# An antibody Fv against a Pseudonocardia DUF2795 protein

The starting design was an antibody Fv, a pair of heavy and light variable domains, set against a DUF2795 domain-containing protein from Pseudonocardia. All structures and effects on binding described here were predicted by computer, and none was measured.

Target sequence: MGQDDRPADPDRVPVTRVEVLDFVGDLFGRGPVPRAALLAAARAEDARARLHEVLDAALPDRPLTGLDDLWRHVDVPEDLGAVRGSPSPR

Starting design: VH: QVQLVQSGAEVKKPGSSVKVSCKASGYAFSVRVISWVRQAPGQGLEYLGYIYPYNDKTNYNDKFKGRVTITADKSTSTAYMELSSLRSEDTAVYYCARQDGLYSKEGPLVWGQGTMVTVSS VL: DVVMTQSPLSLPVTLGQPASISCRSSQSVVDPLGDTELYWFQQRPGQSPRRLIYKVSNRYSGVPDRFSGSGSGTDFTLKISRVEAEDVGVYYCMQLLQLILTFGQGTKLEIK

Backbone model:
């Protein structure tokens, strides 16, 4: 779900797939990823609390087998566009 | 530890093409952008383009549009940059660089070692 | 298009003295989350660029504390409080909005 282009309160910026990948994506390089590892990565010092909340609410109580499996549970928009050079079409 | 290892130096004739490889290790290849940058002798850094291997989206500097093709092979964790119709002014060191997190507050570029491409008649 | 302009382009410095490098962007480099996407790199002779400062003022791990970054809006500064022989090289500022890398021209730091 996109947001208005006006500068907004960071708490109103939706979590996106690109944001999730920034913090947890590296975990998926080595096979199934435990729920606890995903939640721990979402507690990085530079991660906003909203990221952890989204994952905590959505993740199943089992290891996730890959990115396709992650997206079946974590229903967030692909990207917000201009947020720090998201990869948008040119 | 994140590493980007590039293919070796090349000597090319004008009008030919070069394809530089960039093999990534130490991270999940598909979820980080790979950018390509060059540096002619004695000159500054010049952006060529990027690829986001997650969805294969690319961007190219308009100066090079039509001559540059950037691709990624997720099965080998390798990005490629191909520059066609080479000219002597394309003589440069070509770098791949992995962008770090798009949302992370610590987002360093990790640079490959560079690939010297010499175009001489 | 964002243009990054550095000054000076050549900076001869006496060992132990401070150095200051200016970088100006033609437009704001602040992303929608409020982060300023301004970076500094050091390139020693014969080497790949080395990361130095991220997001205006933050040193990467292993970067000596004699390096500091500052600035706001469109005007940014890299300072070296006490230049050492190992600091010889070219310094670049860079912006990273929309994943497009835009570099300043570089500032060549030399020892007098």
């Amino acid at each position: 779900m996109g947001q208005d282009d006006r500068p907004a309160d960071p708490d109103r910026v939706p979590v996106t797939r690109v944001e999730v990948l920034d913090f947890v994506g590296d975990l998926f390089g080595r096979g199934p990823v435990p729920r606890a590892a995903l939640l721990a990565a979402a507690r990085a010092e530079d991660a906003r609390a909203r990221l952890h909340e989204v994952l905590d609410a959505a993740l199943p109580d089992r290891p996730l087998t890959g990115l396709d499996d992650l997206w079946r549970h974590v229903d967030v928009p692909e990207d917000l566009g201009a947020v720090r050079g998201s990869p948008s079409p040119r | 530890q994140v590493q980007l290892v590039q293919s070796g130096a090349e000597v090319k004739k004008p009008g030919s093409s070069v394809k530089v490889s960039c093999k990534a290790s130490g991270y999940a290849f598909s979820v980080r952008v790979i950018s390509w940058v060059r540096q002619a002798p004695g000159q500054g850094l010049e952006y060529l383009g990027y690829i986001y291997p997650y969805n294969d989206k690319t961007n190219y500097n308009d100066k090079f549009k039509g001559r540059v093709t950037i691709t990624a092979d997720k099965s080998t964790s390798t990005a490629y940059m191909e520059l066609s119709s080479l000219r002597s002014e394309d003589t440069a060191v070509y770098y791949c660089a992995r962008q770090d997190g798009l949302y992370s507050k610590e987002g360093p570029l990790v640079w490959g070692q560079g690939t010297m491409v010499t175009v001489s008649s | 298009d964002v243009v990054m302009t550095q000054s000076p382009l050549s900076l001869p410095v006496t060992l132990g003295q401070p150095a200051s490098i200016s970088c100006r962007s033609s437009q704001s480099v602040v992303d929608p989350l409020g982060d300023t996407e301004l970076y500094w790199f050091q390139q020693r002779p014969g080497q790949s660029p080395r990361r130095l400062i991220y997001k205006v003022s933050n040193r990467y791990s292993g970067v000596p504390d004699r390096f500091s970054g500052s600035g706001s809006g469109t005007d940014f500064t890299l300072k070296i409080s006490r230049v050492e022989a190992e600091d010889v090289g070219v310094y670049y500022c860079m912006q990273l909005l929309q994943l497009i890398l835009t570099f300043g021209q570089g500032t060549k730091l030399e020892i007098k």

Numbering runs sequentially along each chain. In CDR-H1, heavy Ala28, Val31 and Arg32 lay against target Leu21, Asp22, Gly25 and Asp26. In CDR-H2, heavy Tyr54 met target Leu21 and Leu67 and hydrogen-bonded to Trp71, while heavy Tyr50 and Tyr52 touched target Pro87. CDR-H3 reached target Val18, Asp22, Phe23 and Asp46, and the light chain met target Val13 and the C-terminal stretch.

## CDR-H3 and the surrounding loops

Following heavy Ala28→Phe/Asp100→Leu/Leu102→Gly, the complex was predicted to be more stable, and this mutant became the working design. Heavy Phe28 kept the backbone hydrogen bond to target Asp26 and extended onto target Phe28 and Gly29, a surface suited to an aromatic ring. Heavy Leu100 grazed target Asp22, where aspartate had made no lasting contact. Heavy Gly102 gave up leucine's contact with target Val18 and its backbone bond to Asp22. The pose shifted, and heavy Lys105 traded a backbone bond to target Asp46 for a salt bridge. No single mutation could be credited.

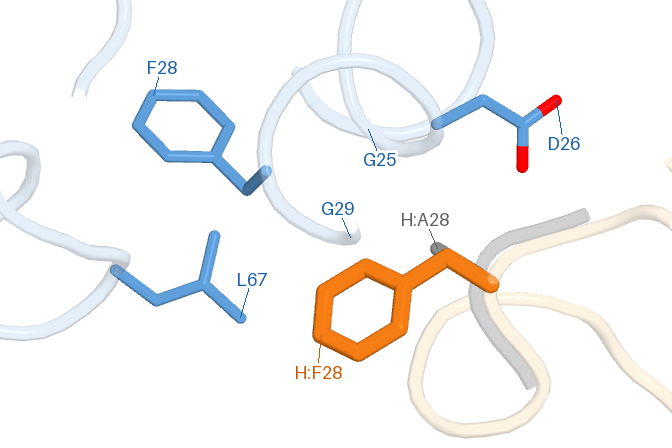
Heavy Ala28→Phe near target Asp26, Phe28 and Gly29, with the old side chain gray, the new one orange and target residues blue. Only one of the repeated predictions is pictured each time, with dashes for its possible hydrogen bonds; only those that persist from model to model count as bonds in the text.

The heavy Gln99→Arg substitution greatly reduced predicted affinity. This CDR-H3 glutamine had no consistent target contact, yet the mutant could not be placed reliably on the target. The longer, charged side chain may have disturbed the base of the loop.

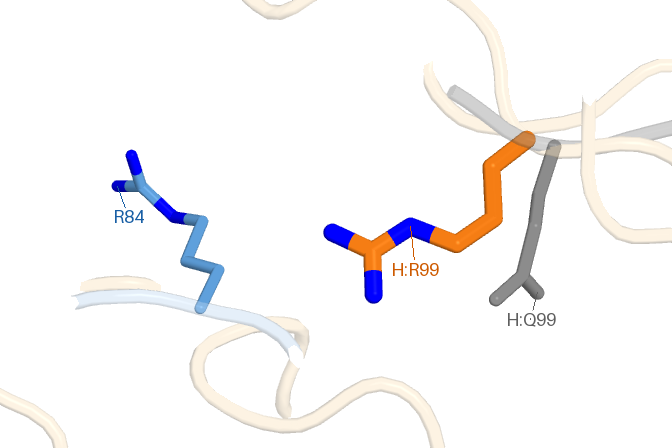
Heavy Gln99→Arg, laid onto the earlier pose, near target Arg84.

Heavy Gln99→Arg/Pro108→Phe was expected to bind far less tightly than the working design. Neither original residue had steadily touched the target, and again no dependable pose emerged. Adding a ring at the other end of CDR-H3 therefore did not rescue the arginine.

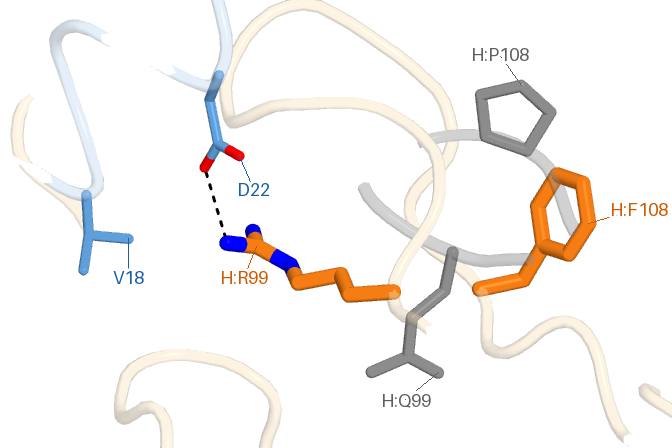
Heavy Gln99→Arg/Pro108→Phe with target Val18 and Asp22.

For heavy Lys57→Glu/heavy Leu100→Arg/light Pro32→Arg, computed affinity fell sharply. Heavy Lys57 had formed a salt bridge with target Asp79, heavy Leu100 had grazed target Asp22, and light Pro32 had rested on target Val13 and Val83. Glutamate facing an acid and arginine facing valines were both plausible liabilities, but the pose was too uncertain to confirm either.

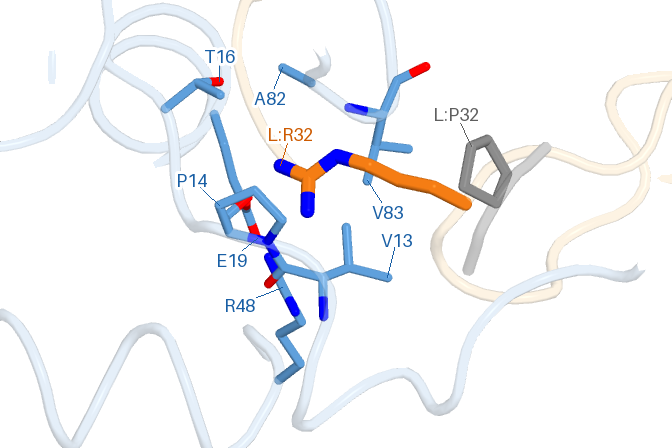
Light Pro32→Arg, laid onto the earlier pose, near target Val13, Arg48 and Val83.

After heavy Leu109→Asp, the modelled complex was much more stable, and the mutation was carried forward. Neither residue at this CDR-H3 position held a target contact, but the pose shifted. Heavy Tyr52 settled on target Val18, and heavy Tyr54 gained packing and a hydrogen bond with target Glu78. Heavy Tyr103 released target Val18 and Glu19 and its backbone bond to Asp22. The benefit was presumably indirect, perhaps through the way the loop's base positioned the rest.

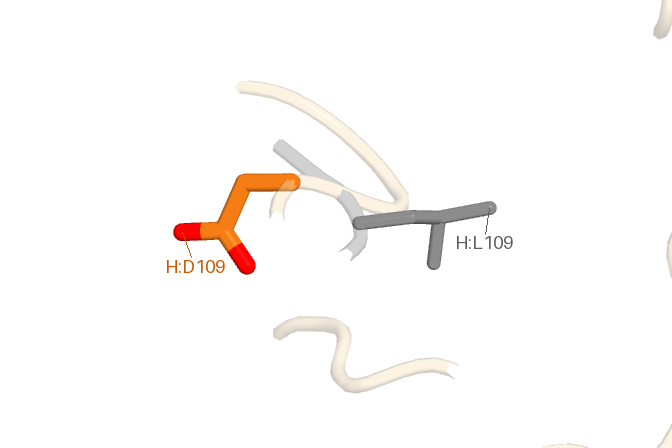
Heavy Leu109→Asp, with no target residue close enough to be drawn.

The heavy Gly102→Leu/Pro108→Arg substitutions lowered predicted affinity. Heavy Gly102 had by now formed a backbone hydrogen bond to target Asp22, which the restored leucine only brushed. Heavy position 108 stayed out of contact. Gains elsewhere included a salt bridge from heavy Arg32 to target Asp22, but heavy Tyr52 left target Val18 and heavy Tyr54 lost its bond to target Glu78. Glycine may have suited this backbone geometry better, although the paired mutation clouded that reading.

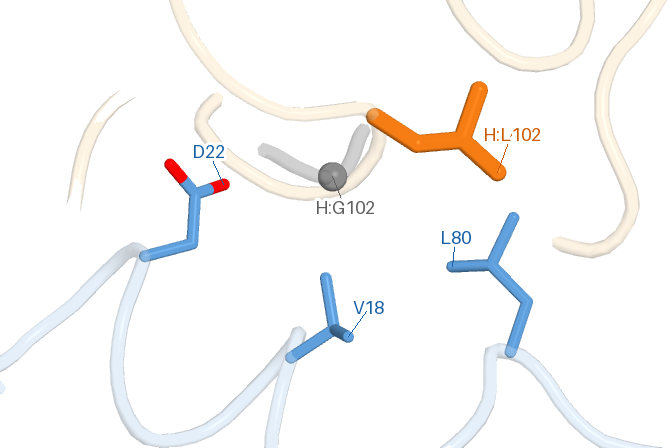
Heavy Gly102→Leu near target Val18, Asp22 and Leu80.

## The CDR-H2 tyrosines

Taken alone, heavy Tyr52→Trp was predicted to bind less tightly than the working design. The larger ring kept target Val18 and added Leu21. As the pose shifted, heavy Tyr54 and Tyr103 gained hydrogen bonds to target Arg17 and Thr16, respectively. These additions did not explain the decline: a busier interface need not be a better one.

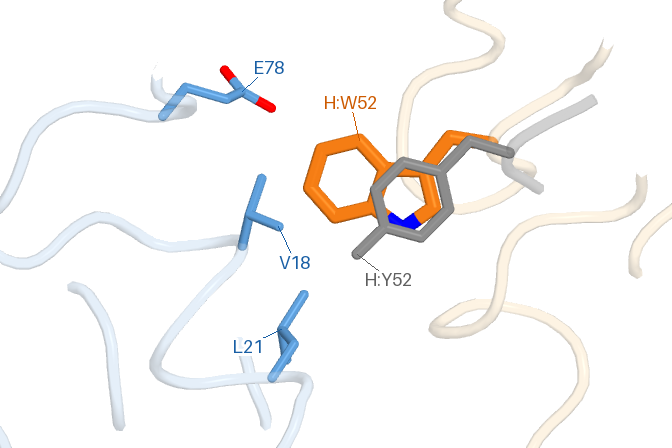
Heavy Tyr52→Trp near target Val18, Leu21 and Glu78.

The heavy Tyr54→Phe mutant's predicted affinity dropped steeply. Tyrosine had lain against target Leu21, Trp71 and Glu78, hydrogen-bonding to the last two. Phenylalanine instead met target Val18, Glu78 and Pro89 in a different pose. Since only the hydroxyl was removed, its hydrogen bonds probably helped fix the ring in place.

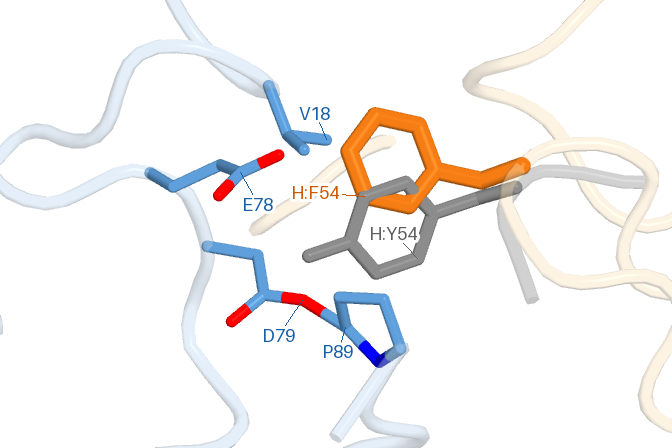
Heavy Tyr54→Phe near target Val18, Glu78 and Pro89, with the old binder laid onto the new pose.

## The light-chain loops and their heavy-chain partners

With heavy Phe28→Leu/heavy Lys105→Trp/light Pro32→Tyr, the complex was computed to be far less stable. Heavy Leu28 retained target Phe28, Gly29 and the backbone bond to Asp26, but no longer packed against that aspartate. Heavy Trp105 touched target Gly85 instead of Phe23 and Asp46, removing a positive charge from beside an acid. Light Tyr32 exchanged target Leu80 for Ala8, Val13 and Pro87, with a backbone bond to Ala8. The pose shifted, and any of the mutations could have been responsible.

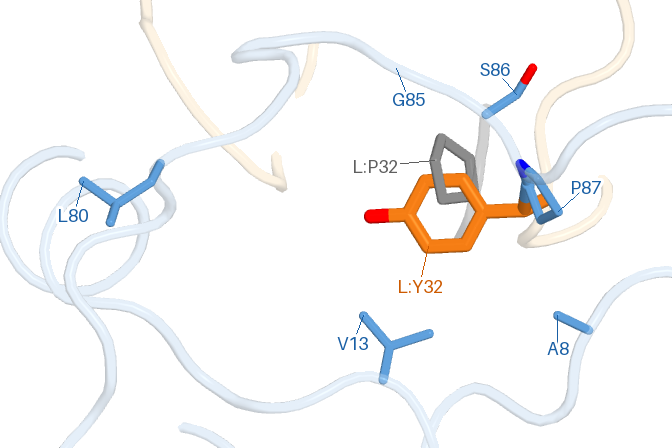
Light Pro32→Tyr near target Ala8, Val13, Leu80 and Pro87.

The light Leu33→Met substitution markedly weakened predicted binding. Both side chains rested on target Val13, so the contacts offered no explanation. Branched leucine may simply have fitted this CDR-L1 site better than the more flexible methionine.

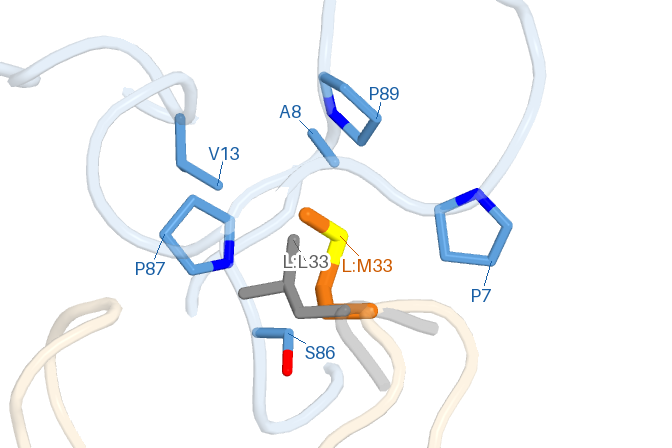
Light Leu33→Met near target Ala8, Val13 and Pro87, with the old binder laid onto the new pose.

Heavy Ser104→Gly/light Gln98→Gly was expected to bind more tightly and became the working design. Heavy Ser104 had leaned on target Phe23, whereas glycine only skimmed target Asp22 and Asp46. Light position 98, in CDR-L3, had no lasting contact either way. Heavy Phe28 gained target Leu67 and heavy Arg32 packed against target Asp22, while heavy Tyr54 let go of target Glu78. The glycines may have allowed the loops to settle differently, but their contributions could not be separated.

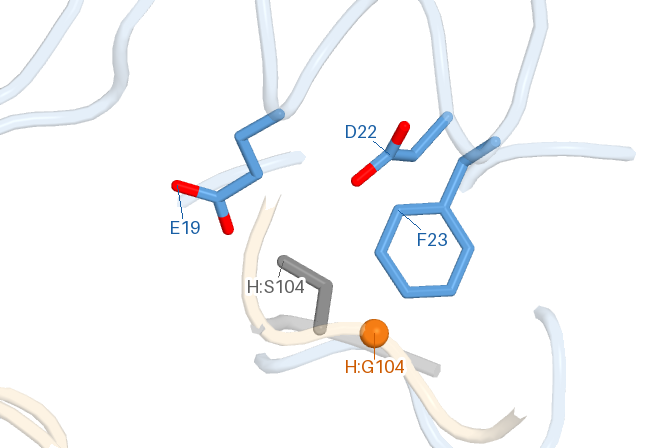
Heavy Ser104→Gly near target Glu19, Asp22 and Phe23.

## The heavy-chain face around target Leu21 and Asp22

The heavy Arg32→Asn/Lys105→Gln mutant's modelled affinity decreased greatly. Arginine had hydrogen-bonded to the backbone of target Leu21 and Asp22, while the shorter asparagine bonded only to Asp22. Glutamine met target Phe23 in place of lysine's partner, Asp46. The pose shifted, and light Pro32 lost target Leu80. Removing two positive charges from an acidic surface was a plausible cause.

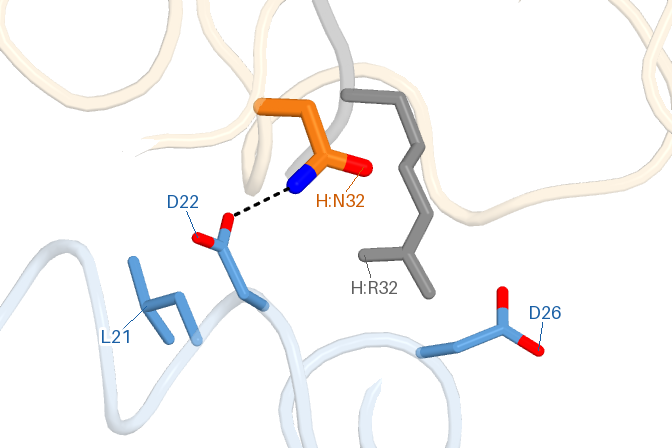
Heavy Arg32→Asn near target Leu21, Asp22 and Asp26.

Following heavy Tyr54→Asn/Gly101→Arg, the predicted complex was much less stable. Asparagine kept none of tyrosine's contacts with target Leu21, Leu67 and Trp71. Heavy Arg101 preserved glycine's backbone bond to target Asp22 and added Val18, but the Fv sat in a different pose. A small polar group probably could not replace the ring, though the arginine may also have contributed.

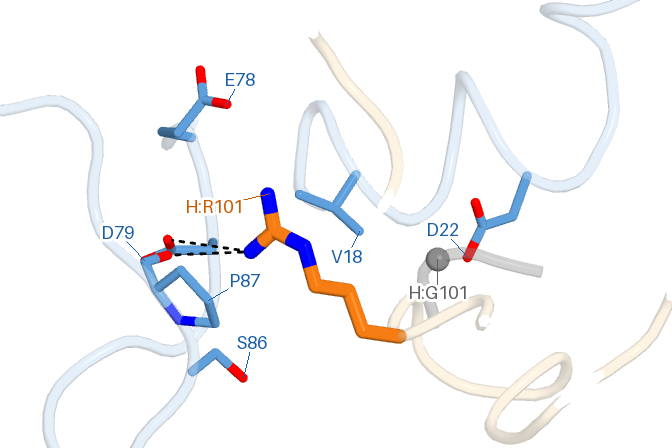
Heavy Gly101→Arg near target Val18, Asp22 and Glu78.

The heavy Phe28→Val/heavy Tyr54→Lys/light Ser28→Glu substitutions severely reduced predicted affinity. Both heavy-chain rings had touched target Leu67 and its nonpolar neighbours, whereas light Ser28 had only just reached target Arg90. The mutant had no trustworthy pose, so any pairing of glutamate with that arginine remained speculative. Loss of the aromatic packing was a likely cost.

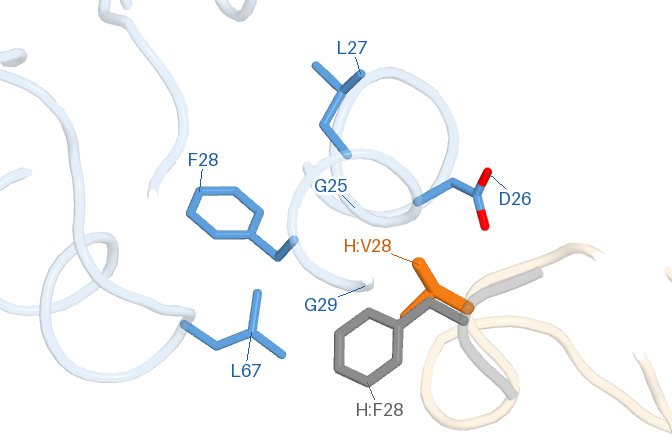
Heavy Phe28→Val, laid onto the earlier pose, near target Asp26, Phe28 and Leu67.

On its own, heavy Tyr52→Phe was predicted to bind far less tightly than the working design. The ring kept target Val18 and added Leu21, while heavy Lys105 moved from target Asp46 to Asp22. Tryptophan had also lacked the hydroxyl and fared worse, suggesting a role for that group, although no steady hydrogen bond to the target accounted for it.

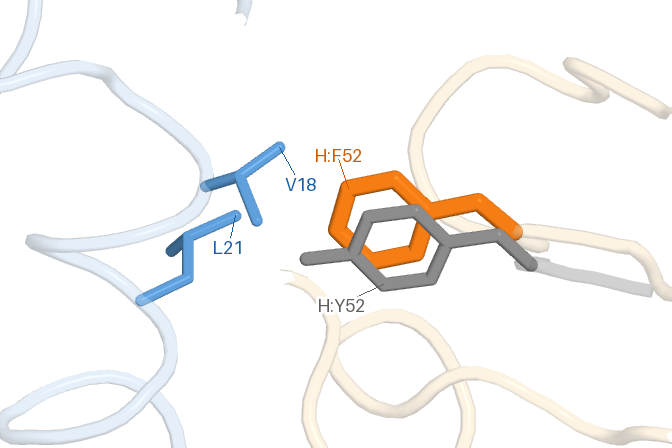
Heavy Tyr52→Phe near target Val18 and Leu21.

For heavy Asn55→His/Tyr103→Phe, computed affinity fell a long way. Asparagine had hydrogen-bonded to target Glu78, and histidine bonded to Asp79 instead. Heavy Tyr103 had only brushed target Asp22, but phenylalanine lay against target Pro10, Val13 and Arg48. These contacts belonged to a different pose, so they probably reflected a rearranged interface more than additions to the existing one.

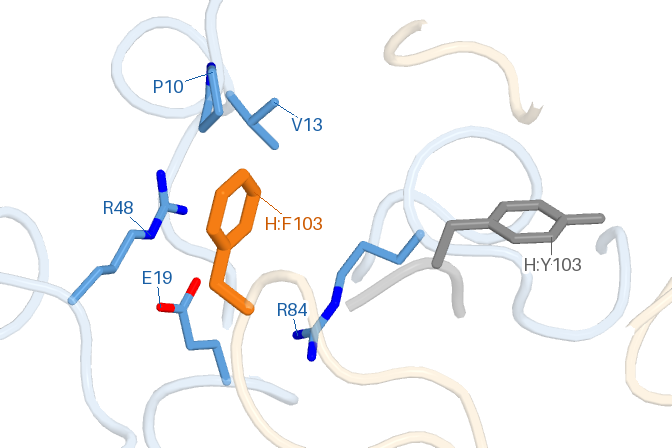
Heavy Tyr103→Phe near target Pro10, Val13 and Arg48, with the old binder laid onto the new pose.

After heavy Val31→Gln, the complex was predicted to be far less stable. Valine had fitted against target Leu21 and Gly25, where glycine leaves room for a compact nonpolar group to approach the helix. The longer, polar glutamine probably suited that spot poorly, although the mutant could not be positioned with confidence.

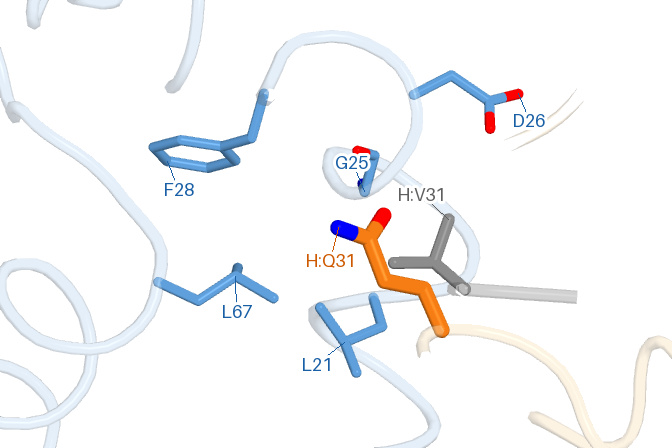
Heavy Val31→Gln near target Leu21, Gly25 and Leu67.

## What the target wants from a binder

The best design carried heavy Ala28→Phe/Asp100→Leu/Leu102→Gly/Ser104→Gly/Leu109→Asp and light Gln98→Gly. Its predicted binding was far better than that of the starting design, and its interface was modelled with confidence.

Final design: VH: QVQLVQSGAEVKKPGSSVKVSCKASGYFFSVRVISWVRQAPGQGLEYLGYIYPYNDKTNYNDKFKGRVTITADKSTSTAYMELSSLRSEDTAVYYCARQLGGYGKEGPDVWGQGTMVTVSS VL: DVVMTQSPLSLPVTLGQPASISCRSSQSVVDPLGDTELYWFQQRPGQSPRRLIYKVSNRYSGVPDRFSGSGSGTDFTLKISRVEAEDVGVYYCMQLLGLILTFGQGTKLEIK

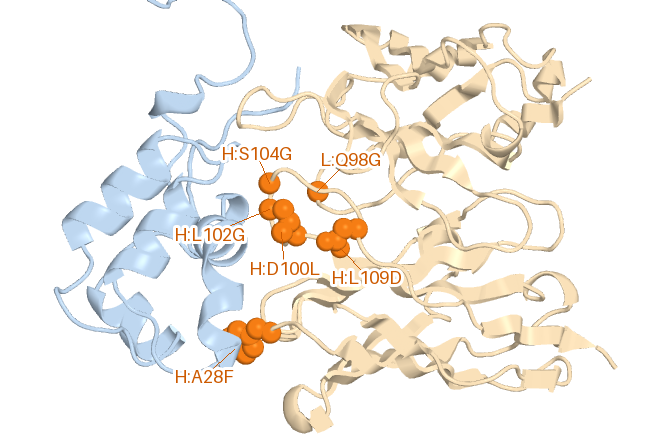
The final complex, with the target pale blue, the binder pale orange and side chains that differ from the start as orange spheres.

The predictions favored nonpolar cover for the target's helical face: an aromatic ring at heavy 28 against target Phe28, Gly29 and Leu67, and a compact valine at heavy 31 against target Leu21 and Gly25. They preferred tyrosine both at heavy 52, on target Val18, and at heavy 54, where packing was combined with a hydrogen bond to target Trp71. Light Pro32 and Leu33 added nonpolar contacts with target Leu80 and Val13.

Around the target's acids, the favored design placed heavy Arg32 at target Asp22, heavy Lys105 at target Asp46 and heavy Asn55 at target Glu78. Heavy Gly101 and Gly102 offered backbone hydrogen bonds to target Asp22, with heavy Leu100 alongside. These preferences were less certain because they came from combined mutations. The only gain isolated to one mutation came from heavy Asp109, which had no steady target contact.

The predictions argued against removing either CDR-H2 hydroxyl at heavy 52 or 54, and against tryptophan at heavy 52, glutamine at heavy 31, arginine at heavy 99 and methionine at light 33. Even conservative swaps could be costly, and extra contacts alone were a poor guide to predicted affinity.